User: The target is the bacterial ribosome maturation factor RimM.

Target sequence: MSQDQLISIGEIYREHGVHGDVKVYVYNPDSQVLKKGGQLQITKENGDSFTSKILQIKPLQKWFLVSFDGIDTMEKAQSLRKASLQVESAQLSRPKKGEYYFFDLVGFEVVTPAKKILGKLKGMTHGGGQGVFILETDSGKEMLVPIVSGWICKVEKENKILVIDIPEGLEEINT

Starting binder: MSEKRRERLLEYFSKLLQHLGGYEGLIEELVKIYKKIKKAKDKKEMKKLAKEFVKKFKEFLRENGSYRSFDDFLRIP

Predicted starting complex, target first:
């Protein structure tokens, strides 16, 4: 069976202490993969990647403090700044009712409640704060839509439609 | 411009700023533009400033962002 898709579950912020521990920003705090013994791929900023195992993990304020197999010095931990923590999609838990992985929504047609077509969901970014959807409009331009739960009206999964109630006039400023 | 439409547009920019939580230099520049948008009385001036804000935000995303597949959820009540 070929690999399905590599999914980012977190990002290394920086080293912590002198024994190789790192602070990790976790995208989904309910992740079932982020536990002792969990195996994952670490992809450095330069694109180099390797597999490792979580030896220890615990919450630390807005981060998790993580020890990885083979990462046992401050220098090794420093080399992992901004590295992505990735798993195959098969390792992820099933969504609960009312939950949709953002990556499963890519390609959906995005409309307003009034059924105005905004574009197709091209992707999203996560900059350490609130996420932003990137839509591709019919004219091929990008429209930015911050991910705000109160603006998301519904997901019509069978029709691949995402309904978002956005402020009027965003089309004019997102060209 | 109605006050309701104005408030929703300001919320939009505020939410975009929240995305940039770790980028202090760019946040400062965008905050300055946001403050000018809040003070704008002319619809034409507000539109010009709003376009400037979005343009700079998009430039940041091209230089620094990536369209990664993340394991986070969209949750609908």
């Amino acid at each position: 069976m070929s690999q399905d898709q590599l999914i980012s579950i977190g990002e290394i912020y920086r080293e912590h202490g002198v024994h190789g521990d790192v602070k990790v920003y976790v995208y989904n705090p309910d992740s079932q993969v982020l536990k002792k013994g969990g195996q994952l791929q670490i992809t450095k900023e330069n694109g180099d990647s390797f597999t490792s195992k979580i030896l220890q993990i615990k919450p630390l304020q807005k981060w998790f403090l993580v020890s990885f197999d083979g990462i046992d010095t401050m220098e090794k931990a420093q080399s992992l700044r901004k590295a992505s923590l990735q798993v195959e999609s098969a390792q992820l838990s099933r969504p609960k009712k009312g939950e949709y992985y953002f990556f499963d929504l890519v390609g959906f047609e995005v409309v307003t409640p009034a059924k105005k077509i905004l574009g197709k969901l091209k992707g999203m970014t996560h900059g350490g704060g609130q996420g932003v959807f990137i839509l591709e409009t019919d004219s091929g331009k990008e429209m930015l839509v911050p991910i705000v739960s109160g603006w998301i009206c519904k997901v019509e999964k069978e029709n691949k439609i995402l309904v978002i109630d956005i402020p009027e006039g965003l089309e004019e400023i997102n060209t | 411009m109605s006050e309701k439409r104005r408030e929703r547009l300001l919320e939009y920019f505020s939410k975009l700023l929240q995305h940039l939580g770790g980028y202090e230099g760019l946040i400062e520049e965008l905050v300055k533009i946001y403050k000018k948008i809040k003070k704008a009385k002319d619809k034409k001036e507000m539109k010009k400033l709003a376009k400037e804000f979005v343009k700079k935000f998009k430039e940041f995303l091209r230089e620094n962002g990536s369209y990664r597949s993340f394991d986070d959820f969209l949750r609908i009540p």

All structures and binding effects discussed here are computed predictions, with none measured in a laboratory.

Binder Lys15 rests against target Pro146 and Val148. Is the K15A variant expected to bind less well?

Expert: No, comparable binding is expected, and the starting binder remains the parent sequence. Ala15 still touches Pro146, so reaching Val148 seems to add little.

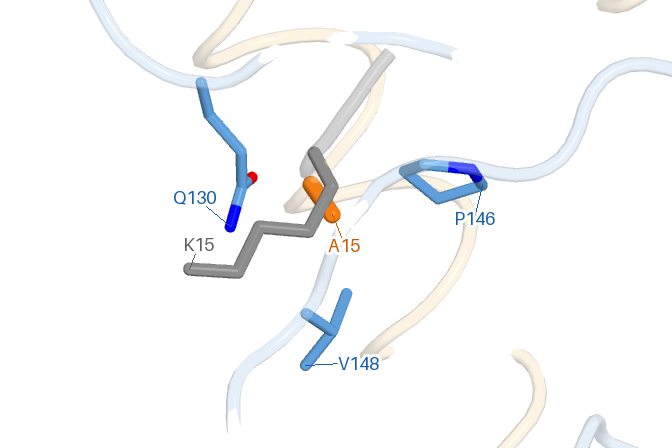
K15A beside target Gln130, Pro146 and Val148, with the old side chain gray, the new one orange and target residues blue. Here and below, any dashes link polar atoms that lie close in one sampled model; only those that persist from model to model count as bonds in the text.

User: Binder Phe57 lies on target Leu144, and binder Leu61 on target Thr125. Are F57N and L61E likely to reinforce the interaction?

Expert: No, they likely undermine it. Asn57 still meets Leu144, but Glu61 only grazes Thr125 and Leu144. Polar groups probably cover this greasy patch poorly.

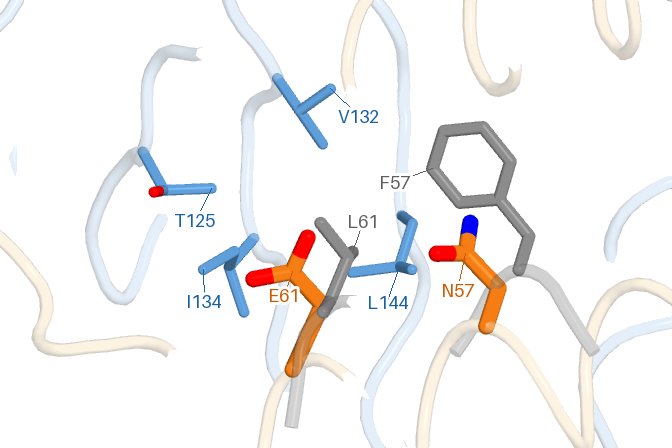
F57N and L61E near target Thr125, Val132, Ile134 and Leu144.

User: Next come R68N, F70K and L74V. Binder Arg68 only brushes the target, Phe70 contacts target Ser8, Tyr27 and Met124 through His126, and Leu74 contacts target Phe102, Leu105 and Ile152. Is the variant likely to be stickier?

Expert: No, likely less sticky. Asn68 makes no lasting contact, Lys70 keeps only Tyr27 and His126, and Val74 trades Ile152 for Phe133. Reduced packing may explain it, though no single substitution can be blamed.

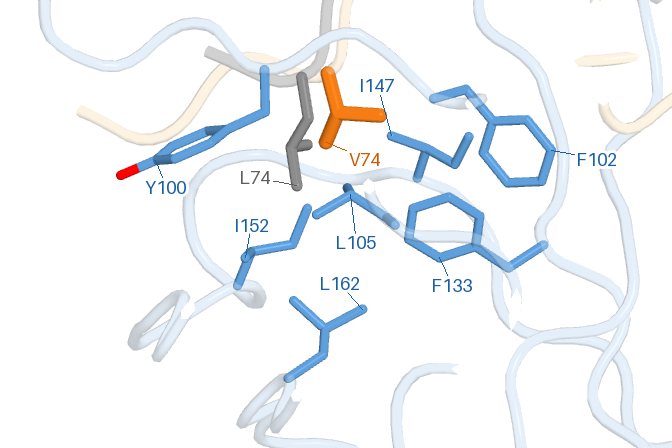
L74V among target Phe102, Leu105, Phe133 and Ile152.

User: Binder Tyr12 sits against target Leu144, Pro146, Trp151 and Leu170, Leu16 against target Val132 and Pro146, and Leu74 against target Phe102, Leu105 and Ile152. Is the Y12K, L16E, L74E variant predicted to bind more strongly?

Expert: No, far more weakly, and no reliable bound structure emerges. Burying three charges against hydrophobic surfaces is probably too costly.

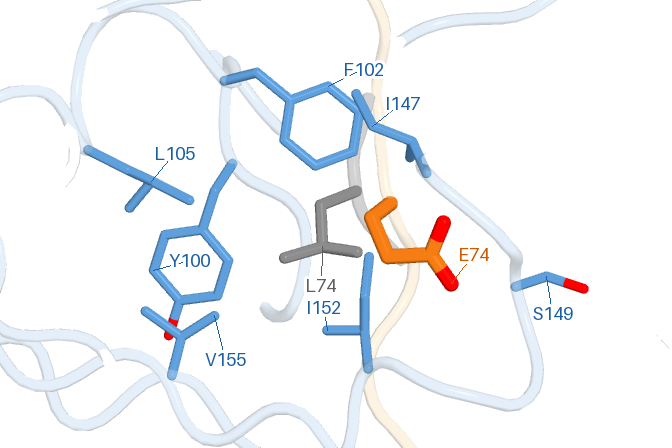
L74E near target Phe102, Leu105 and Ile152.

User: Binder Asp71 makes backbone hydrogen bonds to target Ser8 and Asn28 and touches Ile9 and Leu92. Does D71Q, together with L16Y beside target Val132 and Pro146, disrupt association?

Expert: Yes, severe disruption is predicted, and the binder's placement becomes uncertain. Both side chains grow, so crowding is plausible, but there are no dependable contacts to confirm it.

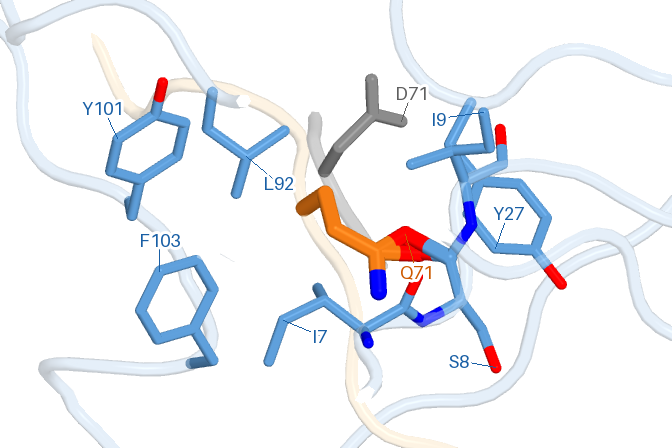
D71Q near target Ser8, Ile9 and Leu92.

User: Binder Phe73 touches target Asn28, Pro95 and Glu99 through Tyr101, while Phe70 lies by target Tyr27 and Leu74 by target Phe102. Is weaker binding expected with F70Q, F73K and L74E?

Expert: Yes, weaker binding is predicted. Gln70 hardly reaches the target, and Glu74 retains its backbone bond to target Tyr100 but packs only against Ile147. Lys73 gains a salt bridge to Glu99, apparently too little to offset the lost hydrophobic contact.

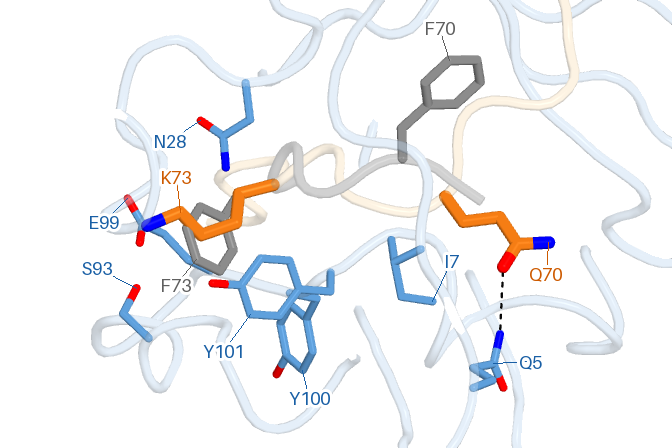
F70Q and F73K near target Ile7, Asn28, Glu99 and Tyr101.

User: Besides packing, binder Tyr12 hydrogen-bonds to target Asn174 and the Leu144 backbone. Is Y12L, with F73I beside target Tyr100 and Tyr101, likely to reinforce the interaction?

Expert: No, the pair likely undermines it. Leu12 loses both bonds and touches only target Pro146 and Leu170, while Ile73 loses target Pro95 and Tyr100. Simply staying hydrophobic seems insufficient.

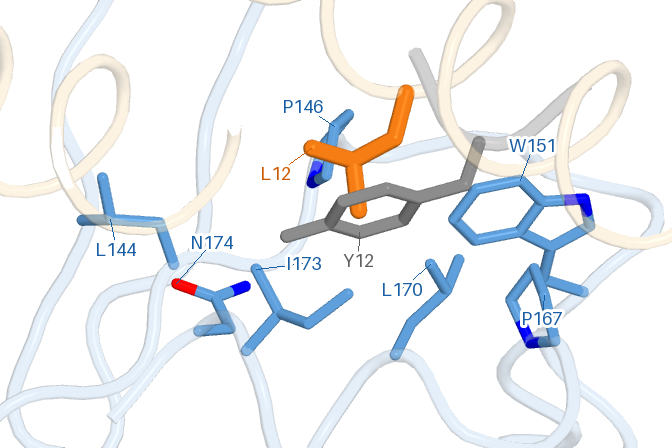
Y12L among target Leu144, Pro146, Trp151, Leu170 and Asn174.

User: Binder Lys47 forms a salt bridge with target Glu172, Leu74 contacts target Phe102, Leu105 and Ile152, and Ile76 contacts target Tyr100 and Ile152. Are K47M, L74Y and I76S likely to make the binder stickier?

Expert: Yes, likely stickier, and this becomes the parent sequence. Tyr74 spans target Tyr100, Phe102, Ile152, Lys154 and Val155 and hydrogen-bonds to the Cys153 backbone. Met47 packs against Glu172 and Ile173, binder Lys51 takes over the salt bridge, and Ser76 keeps just a backbone bond to target Gly98. The tyrosine's reach is a plausible contributor, but its effect is not isolated.

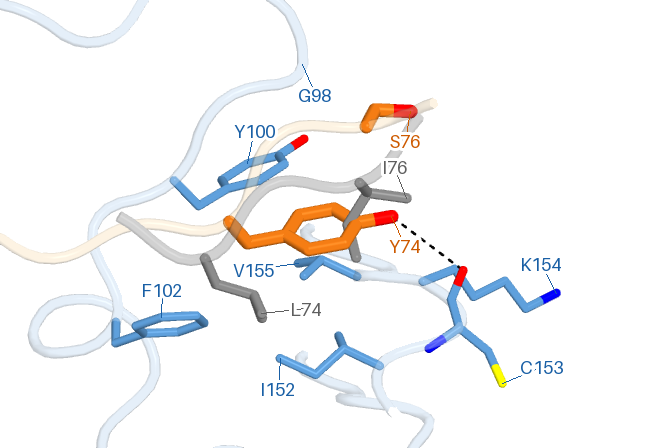
L74Y and I76S near target Gly98, Tyr100, Phe102 and Cys153.

User: Binder Phe13 touches only target Ile173. Is the F13R variant predicted to bind more strongly than the parent sequence?

Expert: No, far more weakly, with no trustworthy bound arrangement. Losing one contact hardly explains that, so the ring may also support the binder's own fold.

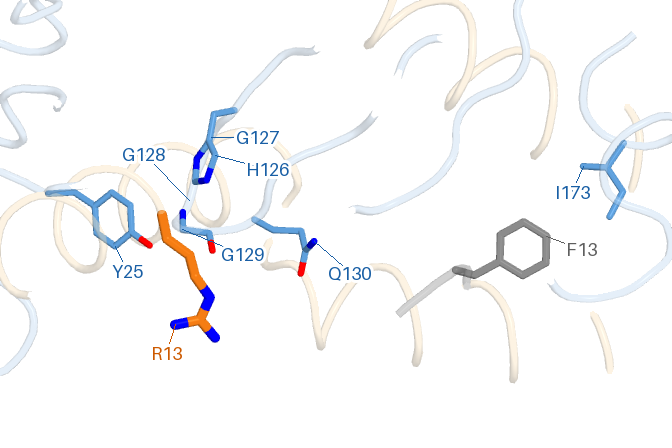
F13R laid onto the earlier design's pose, with target His126, Gln130 and Ile173.

User: Binder Leu61 now meets target Leu144, and Asp71 lies along target Ser8, Ile9, Leu92 and Tyr101. Do L61A and D71N disrupt association?

Expert: Yes, disruption is predicted. Asn71 preserves those contacts, whereas Ala61 no longer stays in touch with the target. Uncovering Leu144 may be the cost, although the lost negative charge could also matter.

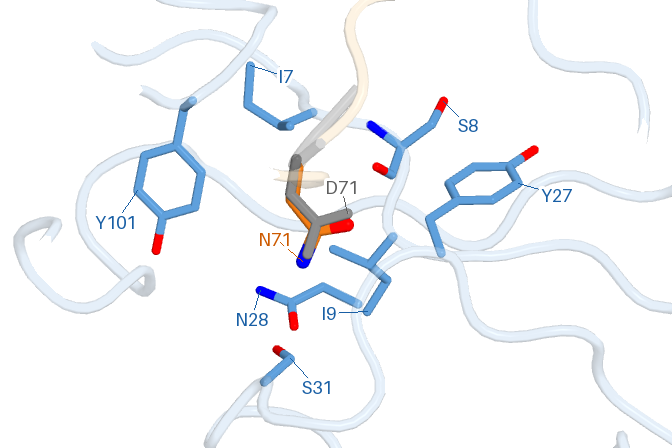
D71N near target Ser8, Ile9 and Tyr101.

User: Binder Lys58 hydrogen-bonds to the backbone of target Glu142 and Asn174 and lies against Glu142 and Leu144. Would the K58M variant be expected to bind less well?

Expert: No, better binding is expected, so K58M joins the parent sequence. Met58 gives up the hydrogen bonds but keeps the packing. An uncharged chain probably suits Leu144 better and is easier to bury.

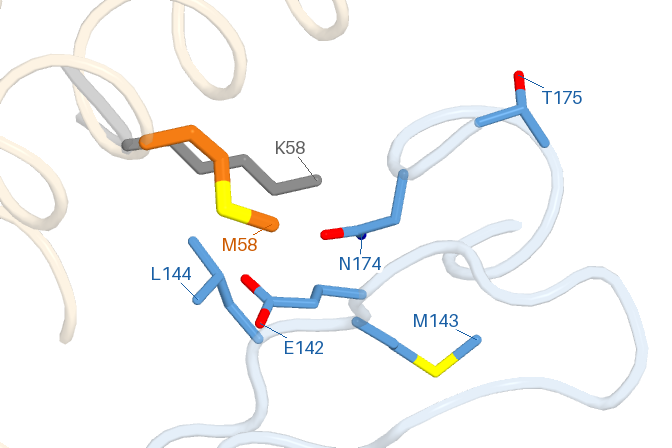
K58M near target Glu142, Leu144 and Asn174.

User: Binder Leu9 touches target Pro167, and Phe57 touches target Leu144. Are L9Q and F57W likely to reinforce the interaction?

Expert: No, they likely undermine it badly. Gln9 meets target Leu170 and bonds to the Glu168 backbone, and Trp57 adds target Val132, but binder Tyr12 loses its bond to target Asn174. The contacts do not explain so large a drop; the binder's helices may pack less well.

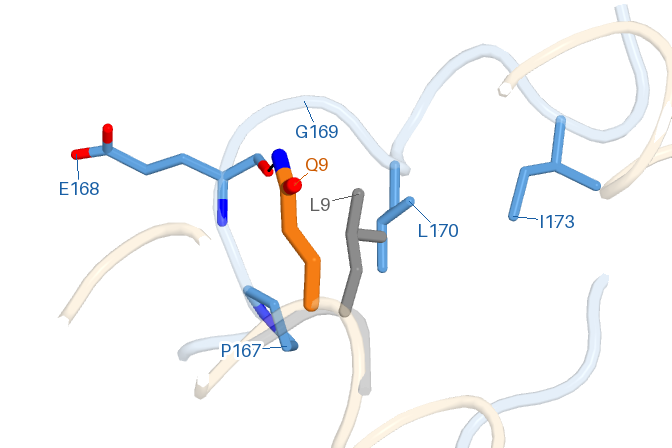
L9Q near target Pro167, Glu168 and Leu170.

User: Binder Val54 sits against target Ile173 and Asn174. Is V54A likely to make the binder stickier?

Expert: No, likely less sticky. Ala54 only skims Ile173, suggesting that valine's extra methyl groups fill useful space.

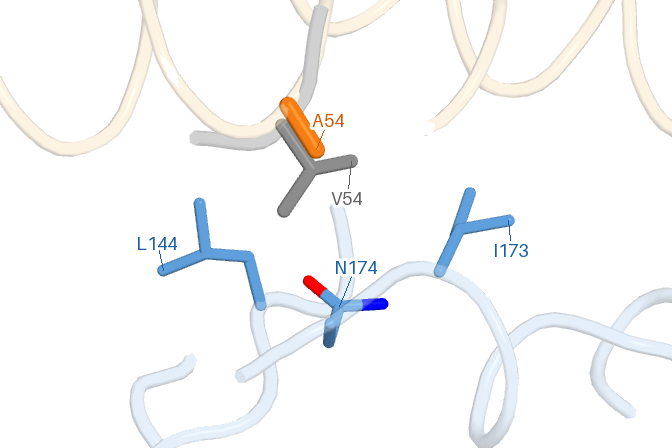
V54A near target Leu144, Ile173 and Asn174.

User: Binder Ser66 has a backbone bond to target Thr125, and Tyr74 lies by target Phe102 and bonds to Cys153. Is the S66H, Y74W variant predicted to bind more strongly?

Expert: No, far more weakly. His66 keeps its bond, while Trp74 touches more residues and bonds to the backbone of target Ser149 instead of Cys153. The larger ring may fit poorly, but the contacts leave the cause unresolved.

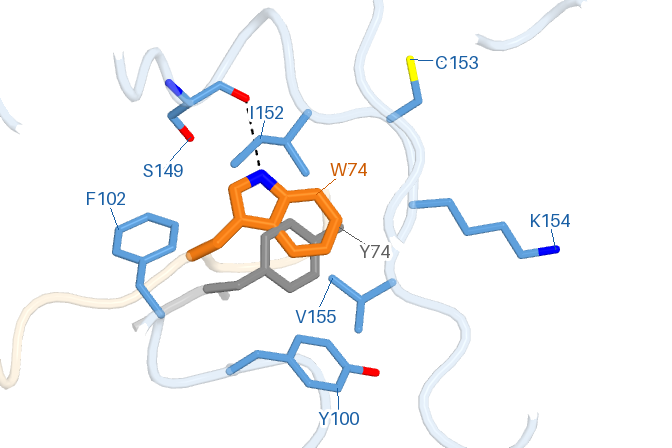
Y74W among target Phe102, Ser149, Ile152 and Cys153.

User: Binder Tyr12 bonds to target Leu144 and Asn174, and Arg68 now bonds to target Ser84. Do Y12H and R68Q disrupt association?

Expert: Yes, severe disruption is predicted, and the binder shifts. His12 moves toward target Trp151 and Asp165 through Pro167, and binder Arg8 loses its bonds to the backbone there. Gln68 keeps Ser84 and adds bonds to target Gln86 and Met124. The shift suggests that Tyr12 helps position the first helix.

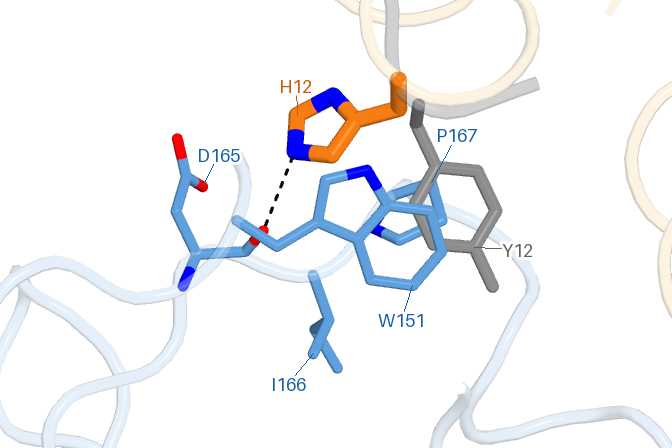
Y12H with the old binder laid onto the new pose, near target Trp151, Asp165, Ile166 and Pro167.

User: Binder Phe70 contacts target Ser8, Tyr27 and Met124 through His126, and Phe73 contacts target Asn28, Glu99 and Tyr101. Would weaker binding be expected with F70Y and F73L?

Expert: No, better binding is predicted, and both enter the parent sequence. Tyr70 keeps the ring's contacts and adds a hydrogen bond to the His126 backbone, while Leu73 rests on target Tyr100 and Tyr101. The added bond may help, though either substitution could be responsible.

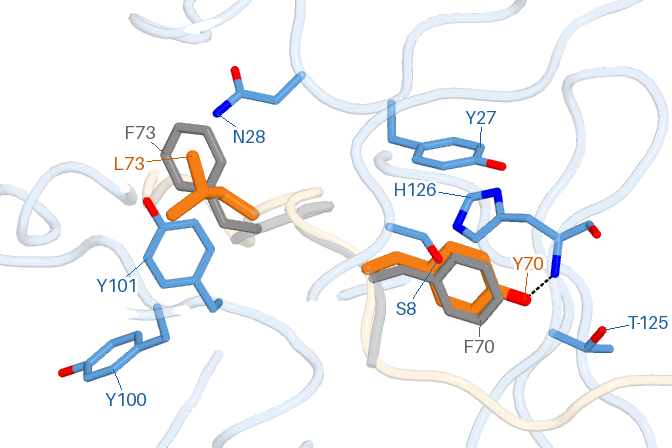
F70Y and F73L near target Tyr27, Tyr100, Tyr101 and His126.

User: Binder Lys15 touches target Gln130, Pro146 and Val148, and Ser76 has a backbone bond to target Gly98. Are K15A and S76M likely to reinforce the interaction?

Expert: No, they likely undermine it badly. Ala15 keeps only Pro146, and Met76 adds packing against Gly98 and Tyr100. K15A alone was neutral in the starting binder, which casts suspicion on Met76. However, the parent sequence has changed, and the original Ile76 was also bulky, so the cause is uncertain.

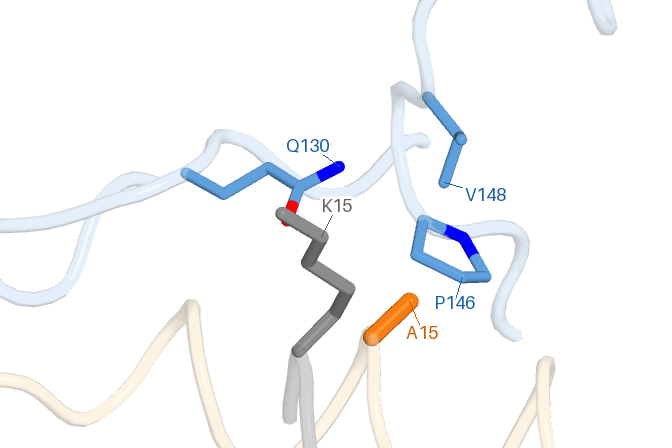
K15A beside target Gln130, Pro146 and Val148.

User: Which design is best overall, and what does this target want?

Expert: The best carries K47M, K58M, F70Y, F73L, L74Y and I76S. It is predicted to bind far better than the starting binder, with a confidently modelled interface.

Final binder: MSEKRRERLLEYFSKLLQHLGGYEGLIEELVKIYKKIKKAKDKKEMMKLAKEFVKKFMEFLRENGSYRSYDDLYRSP

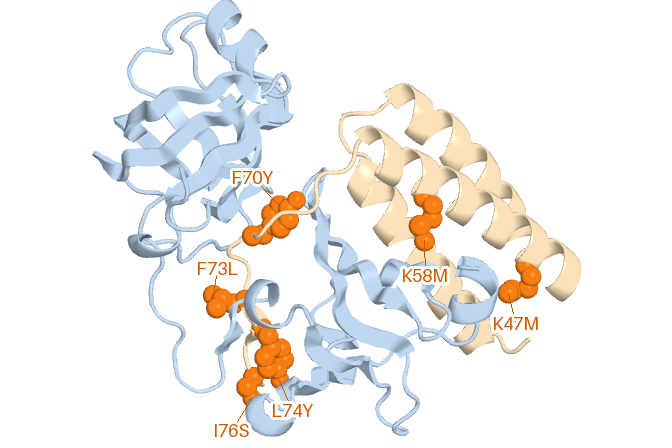
The final complex, with the target pale blue, the binder pale orange and side chains that differ from the start as orange spheres.

The predictions favor hydrophobic helix faces over target Leu144, Pro146 and Ile173. On the binder, that means Tyr12 for both packing and hydrogen bonds, Phe13, Leu16, Val54, Phe57 and Leu61, with methionine preferred to lysine at 58.

They also favor a tail whose backbone pairs with target Ser8, Gly98, Tyr100 and Phe102. Tyrosines at binder positions 70 and 74 combine ring packing with bonds to the target backbone, accompanied by Leu73 and Ser76, though each of these arrived alongside other substitutions.

The modelling argues against putting charges on the hydrophobic patches, trimming the side chains that cover them, or assuming that bigger is better: both tryptophan variants are predicted to bind much more weakly despite their added contacts.